Computed mutants of a nanobody against a bacterial VapC-family toxin

The target was a type II toxin-antitoxin system toxin of the VapC family, from bacteria; the sequence used may be a single domain of it. VapC toxins are typically ribonucleases that cut RNA. No binding was measured for this report: every structure and every effect described here is a computed prediction.

Target sequence: MIGLDTNVLVRYLVQDDPKQSQLASQLMSGFTSADPGYLSLIVLVETIWVLRRSYKLDPRDISRAILKLSSAEEILVESPEMVRRAARESAGGADFADALIVLSGRDSGCEYTATFDQRAAELDGMELLR

The binder was a nanobody of 115 residues, changed step by step, with each mutant compared with the best design so far. Residues are numbered sequentially along each chain.

Starting nanobody: QVQLVESGGALVQPGGSLRLSCAASGFTLSDYNMRWYRQAPGKEREWVAGMTGIVLYLSYEDSVKGRFTISRDDARNTVYLQMNSLKPEDTAVYYCNVGNSEQYWGQGTQVTVSS

Predicted structure:
């Protein structure tokens, strides 16, 4: 089983470097359900940030892509239920990383997650610190 | 069994507009990278525009940026190239290309921009 770093996943998804994107696509085509590629939470969060900030992609399209990747038989994602929940929250307008932060904190027994971000505080489980 | 059919090529005056279509059969476009290429007489085939399947990242060759728009209709399993402000330099056969690892080509549609 081979893990995917952020830059490999980004080259695969956006195909913006002829050499590296071809290499990434060749690697991805070799994965099967018996021998999948692996995506960690850290890689997913970083990938989403890069797609939003560097590539200016629509958050709804990014959320759909994450759901598609997490459902592929040839791809194993870390904490797949948490990832899918966070992607659904993000499709509804929430930030994906914020949704993961809340869900991860809840899974560890946090009463809530404190934040200075008013937009993040709209998530159930985040509280604005004043 | 994969088949791509381009249509919409025509003769048009400079400054005019055309919309090219590439209808796919034998597979579903939504997961695949899609590209438009063009080939002018006596020249090499050149990339014009691209759309990635999973994240829908759009890219354009510099000379067509702001004039051409690539788009996709999943219900019709068809990809489009909207070409505005056409110039004589845009005269070419336009080809649709689809694929990730393995690539498929259409037969092309002729666009001619002339007075």
């Amino acid at each position: 089983m081979i893990g995917l770093d952020t830059n490999v996943l980004v080259r695969y998804l956006v195909q913006d470097d002829p050499k590296q994107s071809q290499l990434a696509s060749q690697l991805m085509s070799g994965f099967t359900s018996a021998d999948p590629g692996y995506l960690s939470l850290i890689v997913l969060v970083e990938t989403i940030w890069v797609l939003r900030r560097s590539y200016k992609l629509d958050p709804r399209d990014i959320s759909r892509a994450i759901l598609k990747l997490s459902s592929a038989e040839e791809i194993l994602v870390e904490s797949p239920e948490m990832v899918r929940r966070a992607a659904r929250e993000s499709a509804g307008g929430a930030d994906f990383a914020d949704a993961l932060i809340v869900l991860s904190g809840r899974d560890s027994g946090c009463e809530y997650t404190a934040t200075f971000d008013q937009r993040a505080a709209e998530l159930d489980g985040m509280e604005l610190l004043r | 069994q994969v088949q791509l059919v381009e249509s919409g090529g025509a003769l048009v005056q400079p400054g005019g507009s055309l919309r090219l279509s590439c209808a796919a059969s034998g597979f579903t476009l939504s997961d695949y990278n899609m590209r438009w290429y063009r080939q002018a007489p006596g020249k090499e085939r050149e990339w014009v525009a691209g759309m990635t399947g999973i994240v829908l990242y759009l890219s354009y060759e510099d000379s067509v940026k702001g004039r051409f728009t690539i788009s996709r209709d999943d219900a019709r399993n068809t990809v489009y190239l909207q070409m505005n402000s056409l110039k004589p330099e845009d005269t070419a056969v336009y080809y649709c290309n689809v694929g990730n690892s393995e690539q498929y080509w259409g037969q092309g549609t002729q666009v001619t921009v002339s007075s």

The site on the target combined helical residues, among them Tyr12, Leu13, Val14, Pro18, Ser29, Tyr55, Ala65 and Lys68, with loop residues Gln15, Asp16 and Leu57. It offered a greasy patch around Leu13, Val14 and Leu57, bordered by polar groups and the positive charge of Lys68. In the starting model the nanobody met it mostly through CDR2. Binder Thr52 hydrogen-bonded through its side chain to the backbone of Leu13, while Ile54, Val55 and Tyr57 covered the greasy patch. In CDR1, Asp31 formed a salt bridge with Lys68.

Mutant 1. The swap was V55T, in CDR2. Val55 had rested against Leu13 and Leu57 of the target. The mutant is predicted to be deleterious, so Val55 stayed. The model gave no trustworthy placement for Thr55. A likely reason is that a hydroxyl suited these greasy neighbors less well than a methyl in this version of the loop.

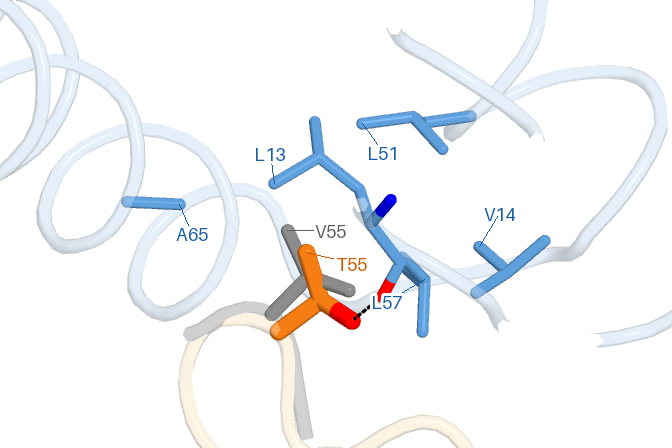
Close-up of V55T near target residues Leu13, Val14 and Leu57, with the old side chain gray, the new one orange and the target's residues blue. Here and below, any dashes link polar atoms that lie close in one sampled model; some don't hold up in repeat predictions, and the text doesn't count them.

Mutant 2. The same residue, with the same contacts to Leu13 and Leu57, was exchanged in V55M. This swap fell far behind in the prediction and was dropped. Met55 could not be placed reliably either. Methionine is greasy but longer than valine, so size may have been the problem.

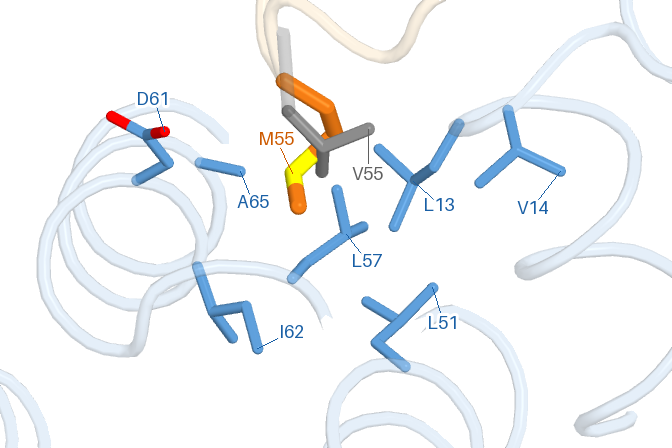
Close-up of V55M near target residues Leu13, Val14, Leu57 and Ala65.

Mutant 3. Two swaps were made together, T52A + S101T. Thr52 in CDR2 held the backbone of Leu13 by a side-chain hydrogen bond and lay against Leu13, Val14 and Gln15; Ser101 in CDR3 only grazed target Ser29. The pair is predicted to be beneficial, and both swaps were carried forward. Ala52 kept its contacts with Val14 and Gln15 but lost the hydrogen bond, while Thr101 now sat firmly against Ser29. Elsewhere, Asn33 reached Gln15, Trp47 reached Pro18 and Val55 added Val14, though Ile54 let go of Tyr12. These wider contacts may have outweighed the lost bond, but the two swaps cannot be credited separately.

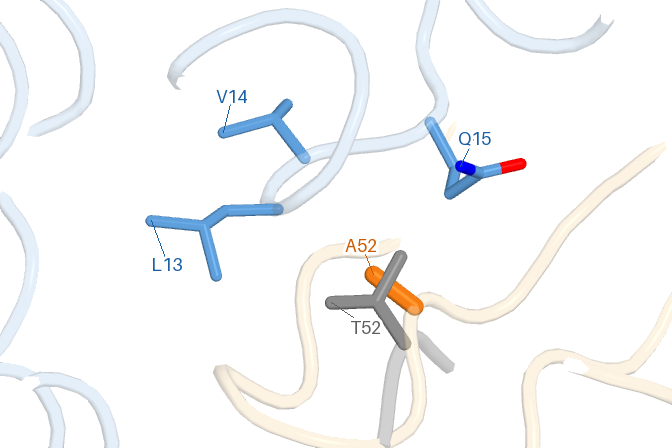
Close-up of T52A near target residues Leu13, Val14 and Gln15.

Mutant 4. V55G removed the side chain of Val55, which by now touched Leu13, Val14 and Leu57. It is predicted to be strongly deleterious, and Val55 was retained. No dependable position emerged for Gly55. With no side chain, glycine had nothing to offer the greasy patch, which probably accounts for much of the loss.

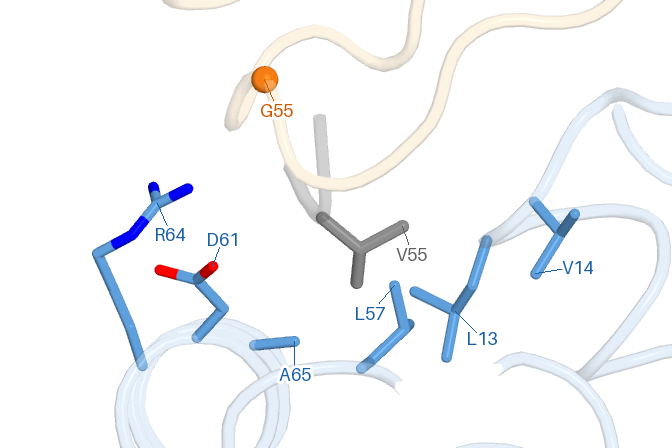
Close-up of V55G, laid onto the earlier design's pose, near target residues Leu13, Val14 and Leu57.

Mutant 5. In I54L, a CDR2 isoleucine was replaced by its isomer. Ile54 had lain against Leu13 and Ala65, and its backbone had hydrogen-bonded to Arg64. The swap is predicted to be neutral and was not adopted. Leu54 made only light contact with Leu13, Asp61, Ala65 and Lys68. The similar size and greasiness of the two side chains may explain the tie, although the looser contacts would have suggested a loss.

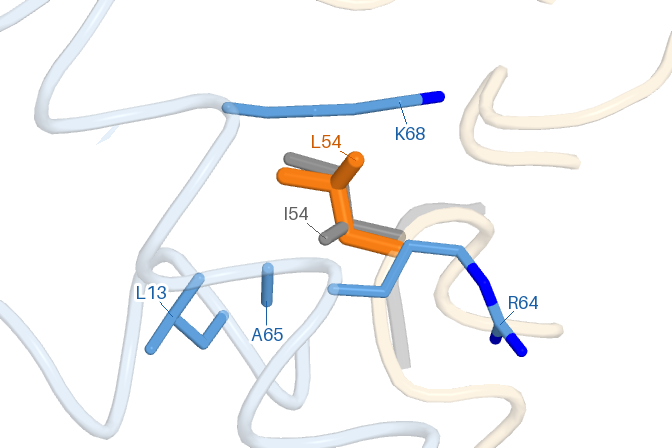
Close-up of I54L near target residues Leu13, Arg64, Ala65 and Lys68.

Mutant 6. Y57I acted at the far end of CDR2, where Tyr57 had contacted Val14, Asp16, Tyr55 and Leu57 of the target. The result is predicted to be strongly deleterious, and the tyrosine remained. Ile57 had no reliable modelled position. Isoleucine is greasy but lacks both the aromatic ring and the hydroxyl, and is probably too small to span such a mixed group of neighbors.

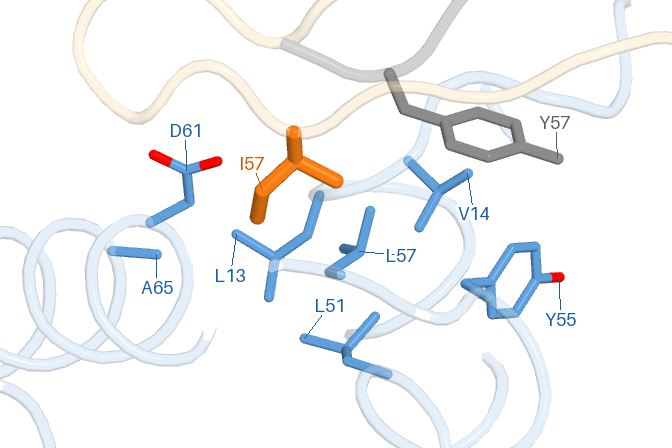
Close-up of Y57I near target residues Val14, Tyr55 and Leu57.

Mutant 7. V55I enlarged Val55, which touched Leu13, Val14 and Leu57, by a single carbon. It came out level with the best design so far, which was left unchanged. Ile55 kept all three contacts and added Ile62 and Ala65, while Ile54 regained Tyr12. The patch seemed to accept a slightly larger greasy side chain; why the extra contacts brought no predicted gain is not clear from the model.

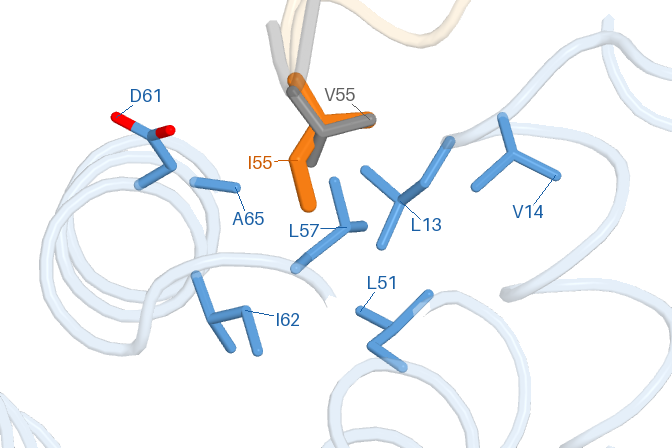
Close-up of V55I near target residues Leu13, Val14, Leu57, Ile62 and Ala65.

Mutant 8. D31N took the negative charge from Asp31 in CDR1, which had formed salt bridges with Arg64 and Lys68. The prediction rated the swap neutral, and Asp31 was kept. Asn31 still hydrogen-bonded to Lys68. That remaining polar contact may have made up for the lost charge.

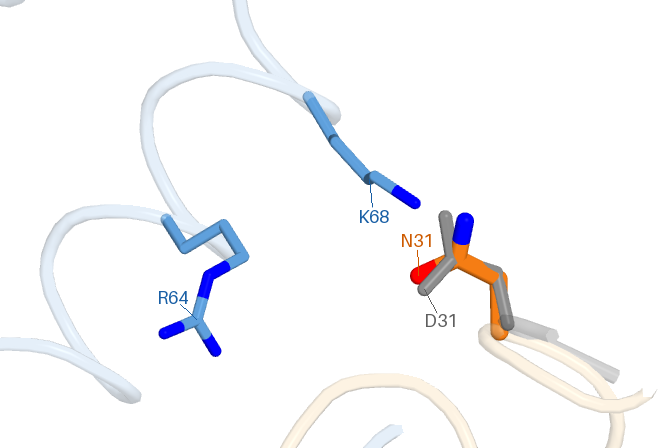
Close-up of D31N near target residues Arg64 and Lys68.

Mutant 9. A52N + T101S altered CDR2 and CDR3 together. Ala52 had rested on Val14 and Gln15, and Thr101 on Ser29. The double mutant came out far behind in the prediction, so neither swap was kept. Neither new residue was placed with any certainty. Asparagine is larger and more polar than alanine, which may have suited the spot beside Val14 poorly, but the share of each swap is unknown.

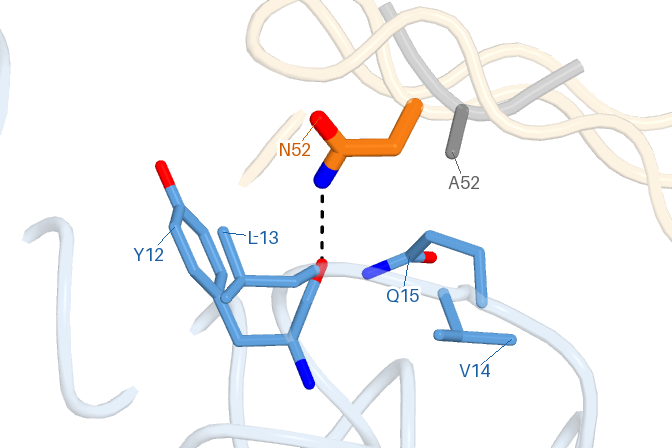
Close-up of A52N near target residues Leu13, Val14 and Gln15.

Mutant 10. G53E introduced an acidic side chain in CDR2, where Gly53 had merely brushed Arg64. This swap is predicted to be beneficial and was carried forward. Glu53 formed a salt bridge with Lys68, taking over from Asp31, which lost its own. Ile54 also regained Tyr12, while Tyr57 gave up Asp16. The likeliest reason is the attraction between the new negative charge and the lysine.

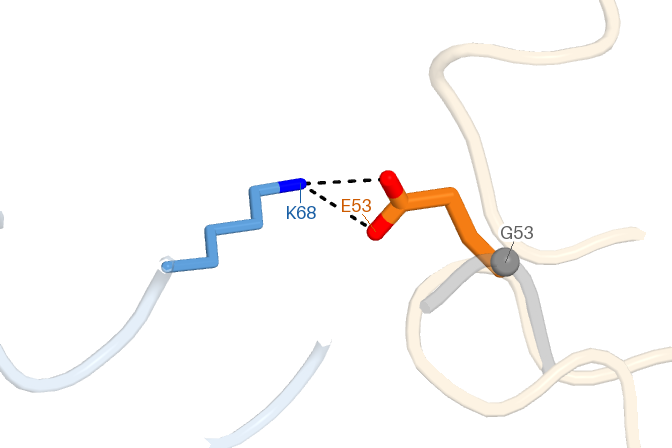
Close-up of G53E near target residue Lys68.

Mutant 11. V55T was tried again, now with Ala52, Glu53 and Thr101 in place. Val55 was touching Leu13, Val14 and Leu57. This time the mutant came out ahead in the prediction, and Thr55 was carried forward. Its side chain hydrogen-bonded to the backbone of Leu13 while still resting on Leu13 and Leu57. Tyr57 recovered Asp16, though Arg35 lost a hydrogen bond to Gln15. With Thr52 gone, Thr55 may have supplied the polar contact that Thr52 once made, which would fit the opposite result in the starting loop.

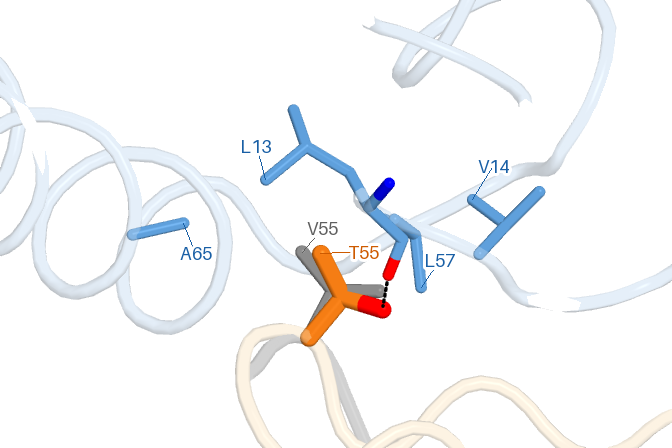
Close-up of V55T near target residues Leu13, Val14 and Leu57.

Mutant 12. M34S changed a CDR1 residue with no steady contact with the target. The swap is predicted to be neutral, and Met34 stayed for the time being. Ser34 made no steady contact either, which fits the lack of effect.

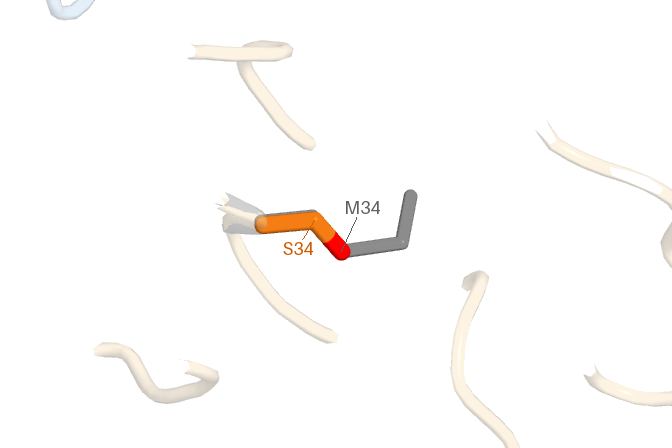
Close-up of M34S, where no target residue is close enough to be drawn.

Mutant 13. A52W + T55W put two large aromatic side chains into CDR2. Ala52 had lain against Val14 and Gln15; Thr55 had bonded to the backbone of Leu13 and touched Leu13 and Leu57. The pair is predicted to be strongly deleterious and was rejected. Neither tryptophan could be placed with confidence. Both are much bulkier than the residues they replaced, so crowding is a reasonable guess, though not one that can be assigned to either position.

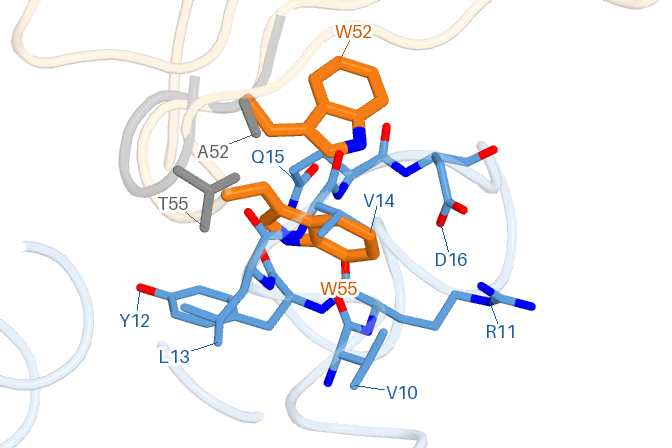
Close-up of A52W + T55W, laid onto the earlier design's pose, near target residues Leu13, Val14 and Gln15.

Mutant 14. T55L + Y57W made CDR2 greasier. Thr55 had its hydrogen bond to the Leu13 backbone and its contacts with Leu13 and Leu57; Tyr57 touched Val14, Asp16, Tyr55 and Leu57. Prediction placed the pair far behind, and neither swap was kept. Leu55 actually gained greasy contacts, with Leu51 and Ala65, and Arg35 regained its bond to Gln15. However, the Thr55 hydrogen bond vanished and Trp57 no longer met Asp16. Losing these polar contacts may have mattered more than the added grease, but the swaps were not separated.

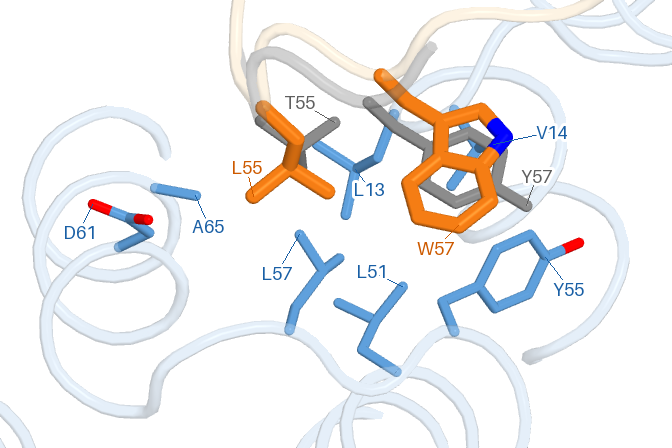
Close-up of T55L + Y57W near target residues Leu13, Leu51, Tyr55, Leu57 and Ala65.

Mutant 15. R35E reversed the charge of Arg35 in CDR1, which was only skimming Gln15. The swap is predicted to be deleterious, and the arginine was retained. Glu35 had no steady contact with the target. Losing a light touch hardly explains the drop by itself; the reversed charge may have disturbed its surroundings.

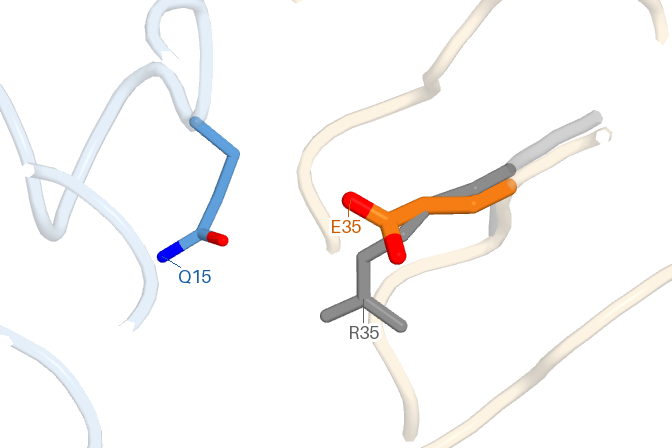
Close-up of R35E near target residue Gln15.

Mutant 16. M34S + E102G paired the earlier CDR1 swap with one in CDR3. Neither Met34 nor Glu102 had steady contact with the target. Together they are predicted to be beneficial, and both were carried forward. Ser34 and Gly102 touched nothing steadily themselves, but their surroundings shifted. The backbones of Asn100 and Thr101 hydrogen-bonded to Ser25 and Gln22, and Arg35 regained its bond to Gln15, while Tyr57 lost Asp16 and Thr101 lost Ser29. Since M34S alone was neutral, the gain probably depended on E102G, perhaps through glycine's flexibility, although E102G was never tested alone.

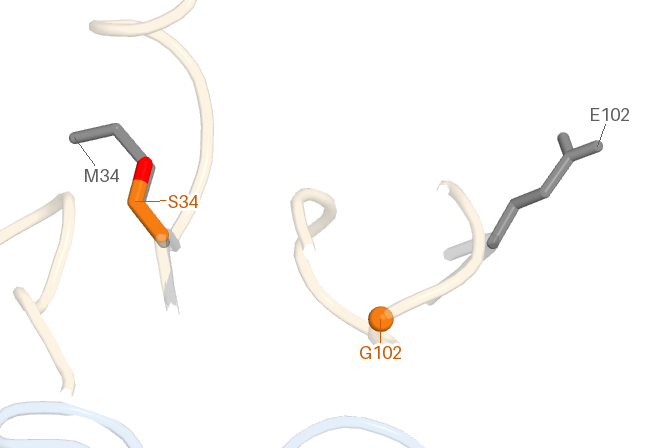
Close-up of M34S + E102G, with the old binder laid onto the new pose and no target residue close enough to be drawn.

Mutant 17. A52G + T55V trimmed one CDR2 residue and removed the hydroxyl of another. Ala52 had rested on Val14 and Gln15, and Thr55 had bonded to the Leu13 backbone while touching Leu13 and Leu57. The pair is predicted to be strongly deleterious and was discarded. Neither new residue had a dependable position. Loss of the Thr55 hydroxyl, and with it the hydrogen bond, is one likely cause; the part played by Gly52 remains open.

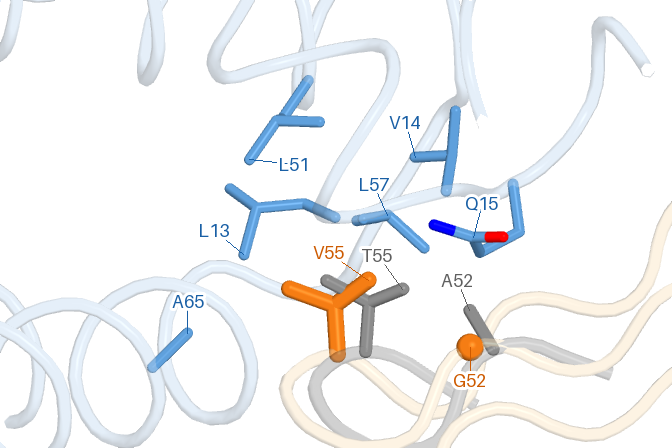
Close-up of A52G + T55V near target residues Leu13, Val14, Gln15 and Leu57.

The best design overall was therefore the one from mutant 16, carrying M34S, T52A, G53E, V55T, S101T and E102G. It is predicted to be far better than the starting nanobody, with a confidently modelled interface.

Final nanobody: QVQLVESGGALVQPGGSLRLSCAASGFTLSDYNSRWYRQAPGKEREWVAGMAEITLYLSYEDSVKGRFTISRDDARNTVYLQMNSLKPEDTAVYYCNVGNTGQYWGQGTQVTVSS

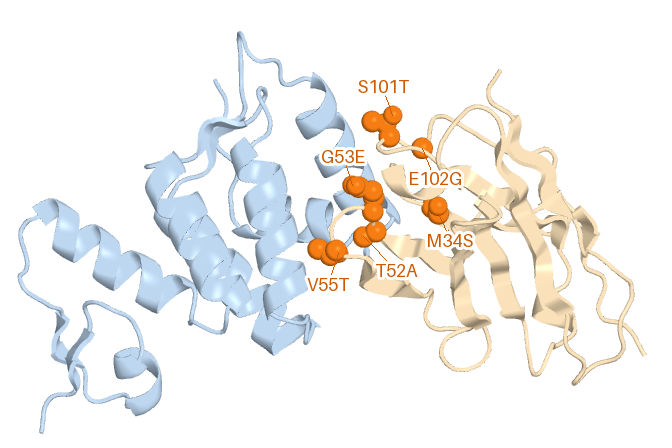
The whole final complex, with the target pale blue, the binder pale orange and the side chains that differ from the start shown as orange spheres.

What this target wanted from a binder, according to the predictions, was a CDR2 that combined greasy contact with a few well-placed polar ones. Position 57 favored tyrosine against Val14, Tyr55 and Leu57: isoleucine failed alone, and tryptophan failed alongside T55L. Position 54 suited a mid-sized greasy residue, with isoleucine and leucine about equal. Position 55 depended on its surroundings. Threonine was favored once Ala52, Glu53 and Thr101 were present, but not in the starting loop; before Glu53 arrived, isoleucine matched valine, while glycine and methionine did badly.

At position 52, small alanine belonged to every improved design, while asparagine, tryptophan and glycine appeared only in failed pairs, so the case against each is suggestive. An acid at position 53 was favored for its salt bridge with Lys68. At position 31, asparagine did as well as aspartate before Glu53 was added. Arginine was preferred to glutamate at position 35, near Gln15. In CDR3, Thr101 and Gly102 came with gains, but only in pairs. The predictions advise against oversized side chains at 52 and 55, against emptying position 55, and against trading the Thr55 hydrogen bond for more grease, with the caution that several of these lessons rest on swaps made together.